The binder covered a patch of β-strands and adjoining loops on the bacterial large ribosomal subunit protein bL21, where hydrophobic side chains lay among polar and charged ones. It was an antibody Fv with a heavy chain (HC) and a light chain (LC), each numbered sequentially rather than by an antibody scheme. All structures and binding effects were computed in silico, not measured.

Target sequence: MFAIIEVGGKQYRVTKSDTIEVEKLKVDSDKEIVLDKVLLFCAEKEVKIGQPYLKEVKVIAQVLGQFKAKKVISFKYRRRKASHSKVGHRQQLTRLKIKEIKSG

Starting design: VH: EVQLVESGGGLVQPGGSLRLSCAASGFTFDGIVIHWVRQAPGKGLEWVASIFHDEGPIYYADSVKGRFTISADTSKNTAYLQMNSLRAEDTAVYYCARIDFNTVHPYVDYWGQGTLVTVSS VL: DIQMTQSPSSLSASVGDRVTITCRASQSSYNTLAWYQQKPGKAPKLLIYSATRLGSGVPSRFSGSRSGTDFTLTISSLQPEDFATYYCQQLSSGLRLTFGQGTKVEIK

Predicted starting complex, target first:
């Protein structure tokens, strides 16, 4: 059993107990949320594909917290200066644990 | 390298039977859908049947329900199409095709070369 | 079920021409429309997936676009190897593949 969901314009293949990291959501830690943009649902005896979303399928997730991804280093290189300025950028993420996928 | 190789086509009389094989290499069936798609001479592509790995959901086109059986044997990395009660309108090239659901973009990424089935008196 | 209306059914064009093929779906799925090229005696070959994404190894003269349920395959400058039949296709619930009827592109 799995689903493909859309969060923040990106797609994720999820099963029960998976942990995913998505673009930051404005949600409190430890809350359960419903991810209702479900594109595809696959179970033992059926495959459903949304047009574009499956209204009858809900994905329940536990918010584990807000995090910053590993630092991404970019260099600004200038021809007349042999200088490298490291600009650290850390994408803000929300970590979710998939609790349940309901079809219903 | 992903490959699909169909075999088992041939000439058969109406009411006869054939078994097609689709031998897969370069991947395992985990998360893979195998499709059979046929093309009658000079005609377009027509979906026939689908299986989501060896014990998953199975679906048939209405035109073949009750006559065709799709199956898979993961130990042999092979999918099959058992065709019974064949009719003249089943004459076609039969392609094996796959969708990889281990990605978030399911599409047919590989096709076999096809095997010709001719149903004629 | 999704119905696919593909147009034109055939066209004649010269090398170097811009070619546009359209497909209208009665409904759209999230992994919406793929385009395939098929030459005589050969299996179909993926060109475009998810309406706009170029398949691996596919020349950049091929592109796909979408407006609602209207989909377009464009060949920006037709090459001799592009004379083929083109199919649009959607995947729907029940693992059903639905194909357009095809567009034959012939040399003028």
């Amino acid at each position: 059993m799995f689903a493909i969901i859309e969060v923040g314009g990106k797609q994720y293949r999820v099963t029960k107990s998976d942990t995913i990291e998505v673009e930051k959501l404005k949600v409190d830690s430890d809350k359960e949320i419903v991810l209702d943009k479900v594109l595809l649902f696959c179970a033992e005896k059926e495959v459903k594909i949304g047009q574009p979303y499956l209204k009858e399928v809900k994905v329940i997730a536990q918010v584990l917290g807000q995090f910053k991804a590993k630092k991404v280093i970019s260099f600004k290189y200038r021809r007349r200066k042999a200088s490298h300025s490291k600009v650290g950028h850390r994408q803000q993420l929300t970590r979710l644990k998939i609790k349940e996928i309901k079809s219903g | 390298e992903v490959q699909l190789v169909e075999s088992g086509g041939g000439l058969v009389q109406p009411g006869g039977s054939l078994r097609l094989s689709c031998a897969a290499s370069g991947f395992t069936f985990d998360g893979i859908v195998i499709h059979w798609v046929r093309q009658a001479p000079g005609k377009g592509l027509e979906w026939v049947a689908s299986i989501f790995h060896d014990e998953g959901p199975i679906y048939y086109a209405d035109s073949v329900k009750g006559r065709f059986t799709i199956s898979a044997d993961t130990s042999k990395n092979t999918a099959y199409l058992q065709m019974n009660s064949l009719r003249a309108e089943d004459t076609a090239v039969y392609y094996c095709a796959r969708i990889d659901f281990n990605t978030v973009h399911p599409y047919v990424d590989y096709w076999g070369q096809g095997t010709l089935v001719t149903v004629s008196s | 079920d999704i119905q696919m209306t593909q147009s034109p059914s055939s066209l004649s064009a010269s090398v170097g021409d811009r070619v546009t093929i359209t497909c209208r779906a009665s409904q759209s799925s999230y992994n919406t429309l793929a385009w395939y090229q098929q030459k005589p005696g050969k299996a179909p070959k993926l060109l475009i997936y998810s309406a706009t994404r170029l398949g691996s190894g596919v020349p950049s003269r091929f592109s796909g676009s979408r407006s609602g349920t209207d989909f377009t395959l464009t060949i920006s400058s037709l090459q001799p190897e592009d004379f083929a039949t083109y199919y649009c296709q959607q995947l729907s619930s029940g693992l059903r593949l639905t194909f357009g009827q095809g567009t034959k592109v012939e040399i003028k």

At the start, the HC loops rested on target residues including Phe2, Leu40 and Cys42, while the LC loops followed the stretch from target Val47 to Gln51. A script chose the edits. Each design was built on the best one so far, called the reference, and ranked against it.

The first design changed HC phenylalanine 101 to glutamate in CDR-H3. The ring had lain against target Phe2, Leu40 and Val47, and its backbone had hydrogen-bonded to target Arg13. The design ranked far lower than the reference. No reliable pose emerged, but the likely cost was the loss of a large nonpolar surface and the placement of a charge among hydrophobic side chains.

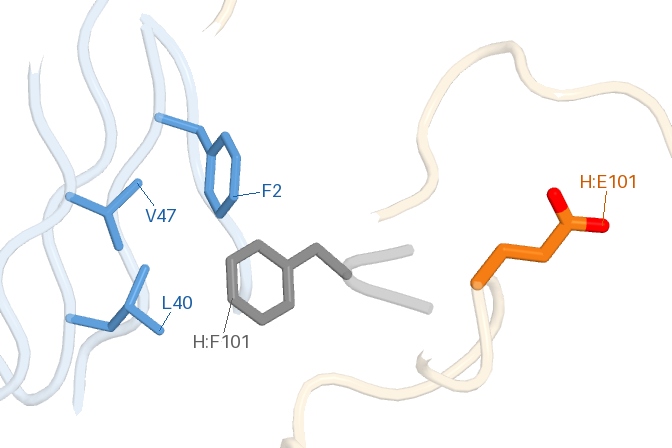
HC phenylalanine 101 to glutamate, overlaid on the reference pose near target Phe2, Leu40 and Val47, with the old side chain gray, the new one orange and the target residues blue. Throughout, dashed lines are the polar contacts of just the one model drawn; the description keeps to bonds found in a majority of the models.

The next design changed HC tyrosine 59 to leucine, LC leucine 91 to methionine and LC serine 93 to aspartate. The tyrosine and serine had hydrogen-bonded to the target backbone at Val47 and Ile49, respectively, and the leucine had touched Ile49. This combination ranked lower. Its placement was uncertain, so although lost hydrogen bonds were a plausible cause, no single edit could be blamed.

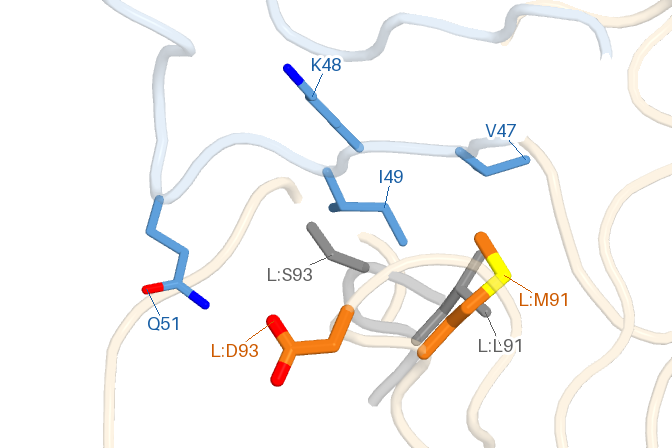
LC serine 93 to aspartate and leucine 91 to methionine, beside target Val47, Lys48, Ile49 and Gln51.

HC phenylalanine 52 to tryptophan was combined with HC glycine 56 to alanine and LC serine 92 to tyrosine. The phenylalanine had rested on target Phe2 and Cys42, while the glycine had grazed target Glu44 and the serine target Ile49. The result ranked lower and could not be placed with confidence. Every edit added bulk, which may have crowded the interface.

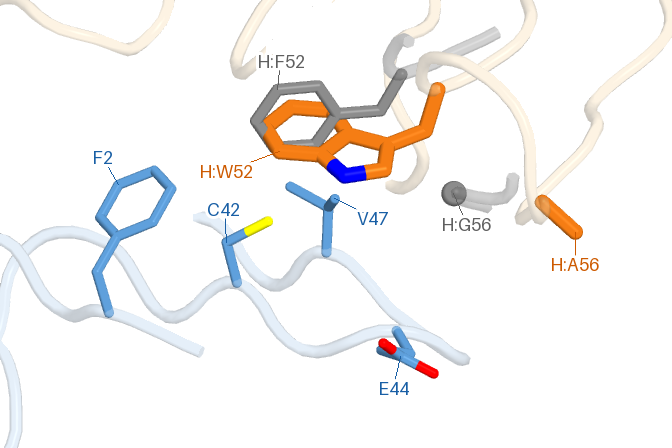
HC phenylalanine 52 to tryptophan and glycine 56 to alanine, with target Phe2, Cys42, Glu44 and Val47.

In CDR-L1, a single edit took LC tyrosine 30 to phenylalanine. The tyrosine had sat against target Leu39, Leu40 and Ile49, with a main-chain hydrogen bond to target Gly50. The ranking hardly moved, and the reference stayed. Phenylalanine kept all those contacts, suggesting that the hydroxyl contributed little in this pose.

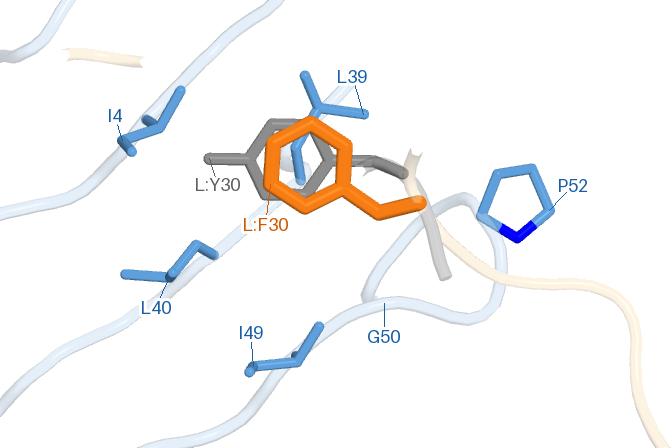
LC tyrosine 30 to phenylalanine, with target Leu39, Leu40, Ile49 and Gly50.

Another design changed HC phenylalanine 101 to threonine, LC tyrosine 30 to arginine and LC serine 92 to arginine. Both rings had covered the hydrophobic surface around target Leu40, and the serine had only brushed target Ile49. It ranked far lower. There was no dependable pose to inspect, but trading two aromatic residues for polar or charged ones probably suited this surface poorly.

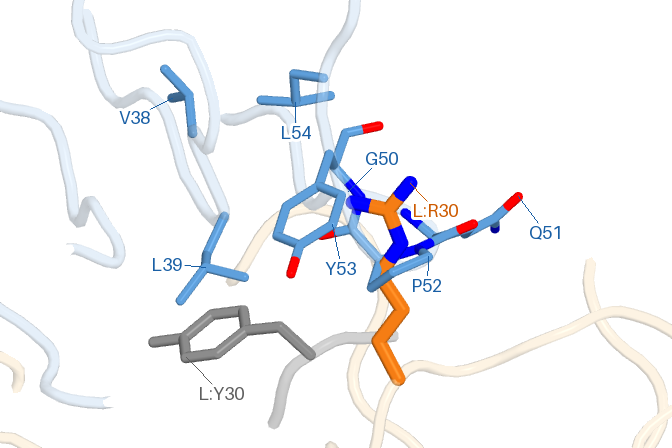
LC tyrosine 30 to arginine, overlaid on the reference pose near target Leu39, Gly50, Gln51 and Pro52.

HC valine 104 to isoleucine came with LC tyrosine 30 to glutamate and LC leucine 95 to phenylalanine. On the target, the valine had touched Ile4 and Gln11 through Arg13, the tyrosine Leu39, Leu40 and Ile49, and the leucine Val47. Together the edits ranked far lower and left the pose unresolved. A carboxylate beside the target leucines was a reasonable suspect, though its effect was not isolated.

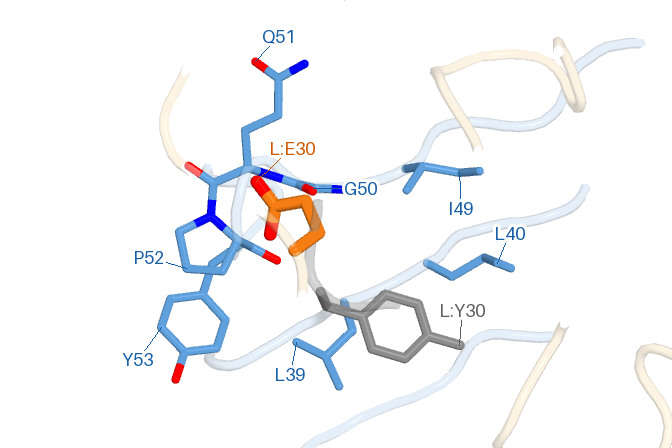
LC tyrosine 30 to glutamate, overlaid on the reference pose near target Leu39, Leu40 and Ile49.

In CDR-H2, HC tyrosine 59 to phenylalanine removed a hydroxyl that had bonded to the backbone of target Val47. This design ranked about level with the reference and was not kept. The ring now lay against target Glu46 and Val47, while HC Val104 lost contact with target Arg13. Either the hydrogen bond was worth little or the new packing made up for it.

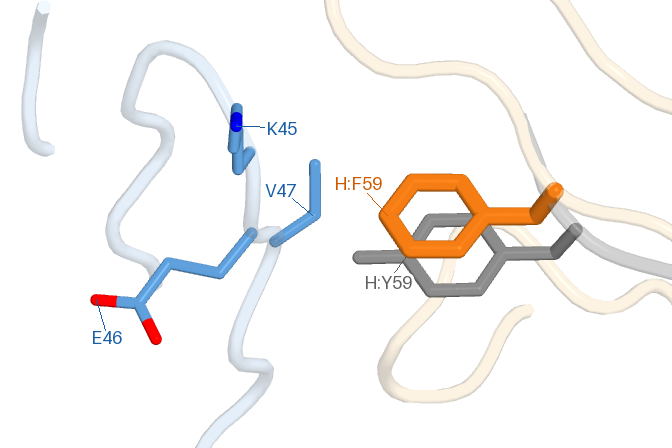
HC tyrosine 59 to phenylalanine, with target Lys45, Glu46 and Val47.

Three LC edits followed: tyrosine 30 to phenylalanine, asparagine 31 to phenylalanine and leucine 95 to phenylalanine. The tyrosine had contacted target Leu39, Leu40, Ile49 and Gly50, the asparagine had made no lasting contact, and the leucine had touched target Val47. The design ranked higher and became the reference.

LC Phe31 now covered target Ile4, Gln11 and Leu39, LC Phe30 lay on target Leu39 and Pro52, and LC Phe95 stayed on target Val47. New hydrogen bonds joined LC Ser29 to the target Gly50 backbone and LC Arg53 to target Gln11. Meanwhile HC Tyr59 lost its hydrogen bond, and HC Pro57 left target Glu44 and Glu46. The added nonpolar coverage may have outweighed those losses, but this comparison could not divide the credit among the edits.

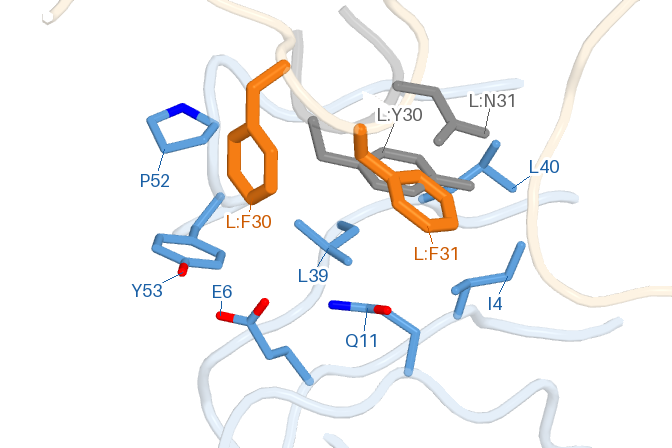
LC tyrosine 30 to phenylalanine and asparagine 31 to phenylalanine, with target Ile4, Gln11, Leu39 and Pro52.

On that background, the edits were HC valine 104 to aspartate, LC serine 28 to phenylalanine and LC arginine 53 to serine. The valine had touched target Gln11, the arginine had hydrogen-bonded to it, and the serine had skimmed target Gly50 through Pro52. This set ranked lower. The aspartate stayed on Gln11 and bonded to the target Arg13 backbone, but the new ring made only glancing contact, LC Ser53 made none that lasted, and LC Phe30 left target Leu39. The losses seemed to exceed the gain.

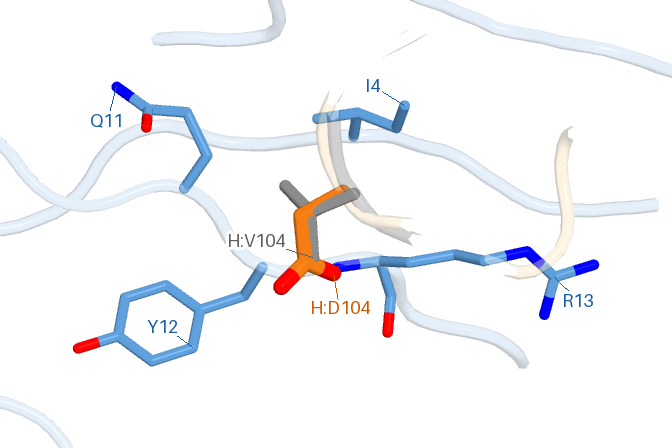
HC valine 104 to aspartate, with target Ile4, Gln11, Tyr12 and Arg13.

LC phenylalanine 31 to glutamine replaced the ring that had spanned target Ile4, Gln11 and Leu39. The design ranked lower. Glutamine retained only the Leu39 contact, which suggested that a broad nonpolar face was useful here for bridging those target residues.

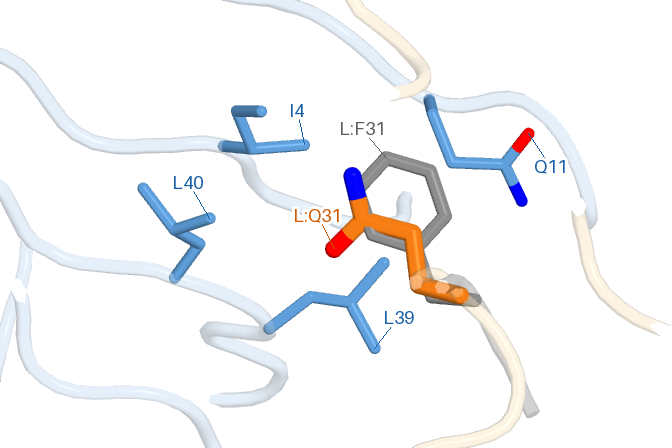
LC phenylalanine 31 to glutamine, with target Ile4, Gln11, Leu39 and Leu40.

LC phenylalanine 30 to tyrosine restored the original residue at a site that now touched target Leu39 and Pro52. Ranking higher, this design became the reference. The ring kept both contacts and added hydrogen bonds to target Glu6 and Gln11. The same hydroxyl had seemed dispensable in the starting design, so its value probably depended on the rearranged contacts bringing polar partners within reach.

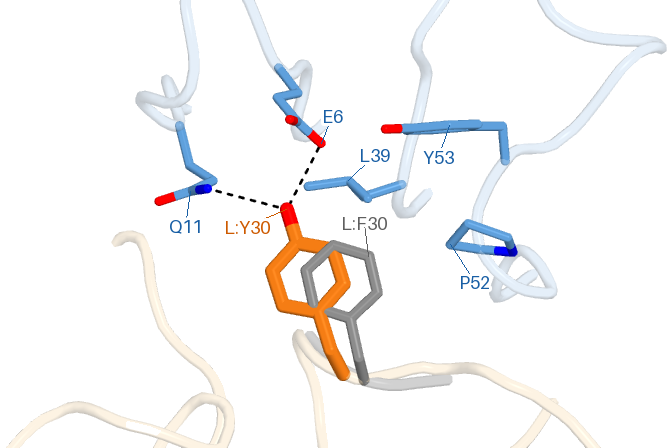
LC phenylalanine 30 to tyrosine, with target Glu6, Gln11, Leu39 and Pro52.

HC tyrosine 59 to alanine shortened a side chain that by then only grazed target Lys45 and Glu46. The design ranked higher, and the edit was carried forward. Alanine had no persistent contact, but HC Pro57 gained packing against target Glu46 and Val47, and the HC Glu55 backbone bonded to target Lys45. Removing an underused ring may have let CDR-H2 settle closer. The earlier leucine here had come with other edits, and while the tyrosine still made its hydrogen bond.

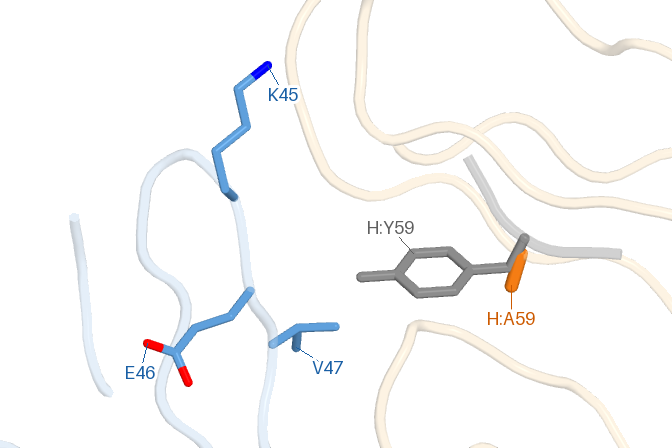
HC tyrosine 59 to alanine, with target Lys45, Glu46 and Val47.

Next came LC tyrosine 30 to isoleucine. The tyrosine had bonded to target Glu6 and Gln11 while resting on target Leu39 and Pro52. This design ranked far lower. Isoleucine held no stable contact with the target, so hydrophobicity alone appeared insufficient without the reach and flat face of a ring.

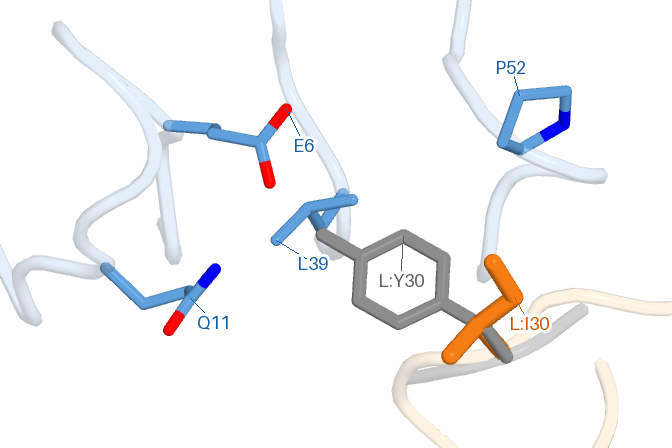
LC tyrosine 30 to isoleucine, with target Glu6, Gln11, Leu39 and Pro52.

HC phenylalanine 52 to tyrosine was joined by LC serine 93 to glutamate and LC phenylalanine 95 to isoleucine. The HC ring had touched target Phe2 and Cys42, the LC ring target Cys42 and Val47, and the serine had bonded to the target Ile49 backbone. The combination ranked lower. HC Tyr52 exchanged Phe2 for Val47, which HC Phe101 also reached, and LC Ile95 kept only Val47. Both LC Glu93 and LC Gly94 lacked the former hydrogen bonds to the target backbone, so a loosened CDR-L3 was a plausible cause.

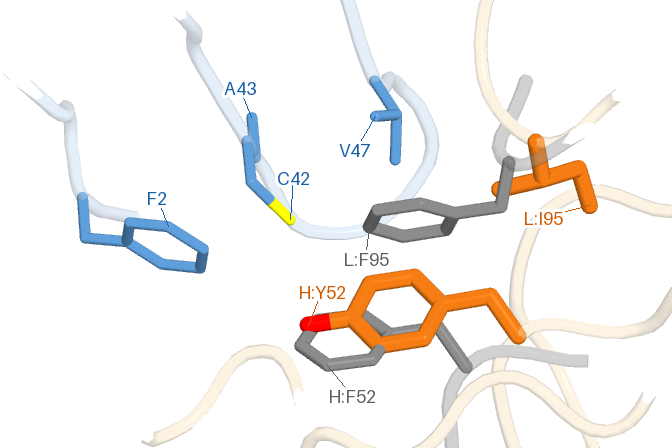
HC phenylalanine 52 to tyrosine and LC phenylalanine 95 to isoleucine, with target Phe2, Cys42 and Val47.

LC serine 29 to leucine enlarged a residue that lightly touched target Gly50 and Gln51 in the reference. The result ranked far lower. Leucine met target Ile49 and Gln51, and LC Thr32 also reached Ile49, but HC Pro57 lost target Val47 and LC Phe95 lost target Cys42. The extra bulk may have shifted the binder, although these contacts did not explain so large a drop.

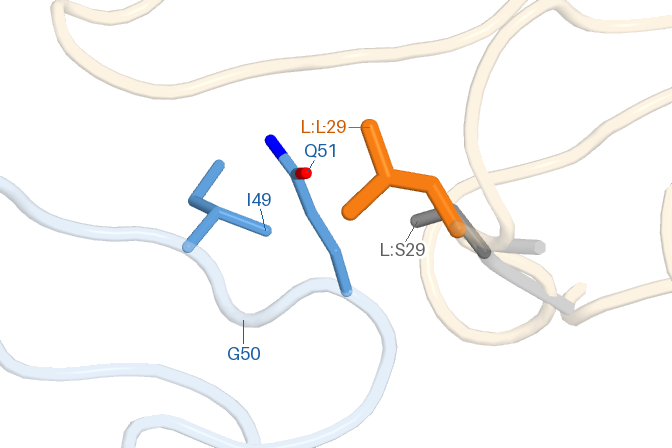
LC serine 29 to leucine, with target Ile49, Gly50 and Gln51.

Its neighbor was edited next, LC serine 28 to aspartate, where the serine had made marginal contact with target Gln51 and Pro52. The ranking was essentially unchanged, and the reference stood. Aspartate leaned on Pro52, while hydrogen bonds from HC Glu55 to target Lys45 and from LC Tyr30 to target Gln11 disappeared. This peripheral site seemed to tolerate a charge without profiting from it.

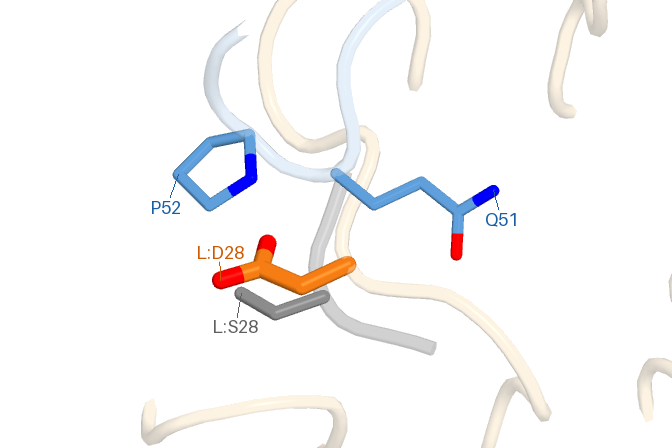
LC serine 28 to aspartate, with target Gln51 and Pro52.

Another design changed HC threonine 103 to aspartate, LC serine 28 to histidine and LC glycine 94 to proline. The threonine had brushed target Arg13 and the serine target Gln51 and Pro52, while the glycine had shared a main-chain hydrogen bond with target Val47. It ranked far lower and gave no trustworthy pose. Proline lacks an amide hydrogen and restricts the backbone, so it may have disrupted that pairing, but the other edits could have contributed.

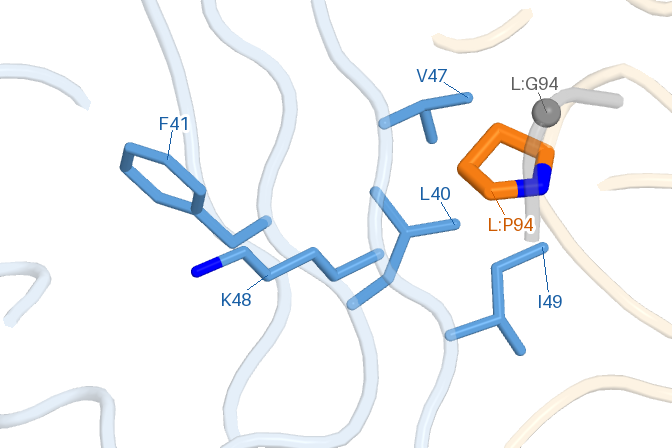
LC glycine 94 to proline, overlaid on the reference pose near target Val47, Lys48 and Ile49.

The best design overall was the one that introduced HC tyrosine 59 to alanine. It also carried LC asparagine 31 to phenylalanine and LC leucine 95 to phenylalanine, with LC Tyr30 restored. It ranked far higher than the start, and its predicted interface was moderately confident.

Final design: VH: EVQLVESGGGLVQPGGSLRLSCAASGFTFDGIVIHWVRQAPGKGLEWVASIFHDEGPIAYADSVKGRFTISADTSKNTAYLQMNSLRAEDTAVYYCARIDFNTVHPYVDYWGQGTLVTVSS VL: DIQMTQSPSSLSASVGDRVTITCRASQSSYFTLAWYQQKPGKAPKLLIYSATRLGSGVPSRFSGSRSGTDFTLTISSLQPEDFATYYCQQLSSGFRLTFGQGTKVEIK

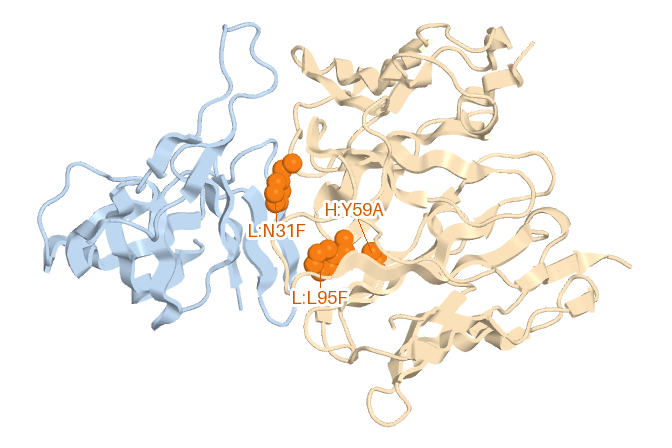
The whole final complex, with the target pale blue, the binder pale orange and the side chains that differ from the start as orange spheres.

For this target, the predictions favored aromatic rings over the hydrophobic strand surface: HC Phe101 on target Phe2 and Leu40, LC Phe31 across target Ile4, Gln11 and Leu39, and LC Tyr30 on target Leu39 and Pro52, bonding to Glu6 and Gln11. HC Phe52 and LC Phe95 covered target Cys42, though neither was tested alone. Small residues were favored at LC 29 and, once the contacts had rearranged, at HC 59. LC Ser93 and Gly94 held the target backbone at Ile49 and Val47 and appeared worth keeping, on the evidence of combined edits only. The predictions disfavored charged or polar replacements for the central rings, isoleucine at LC 30, added bulk at LC 29, and combinations that disturbed the hydrogen bonds between CDR-L3 and the target strand.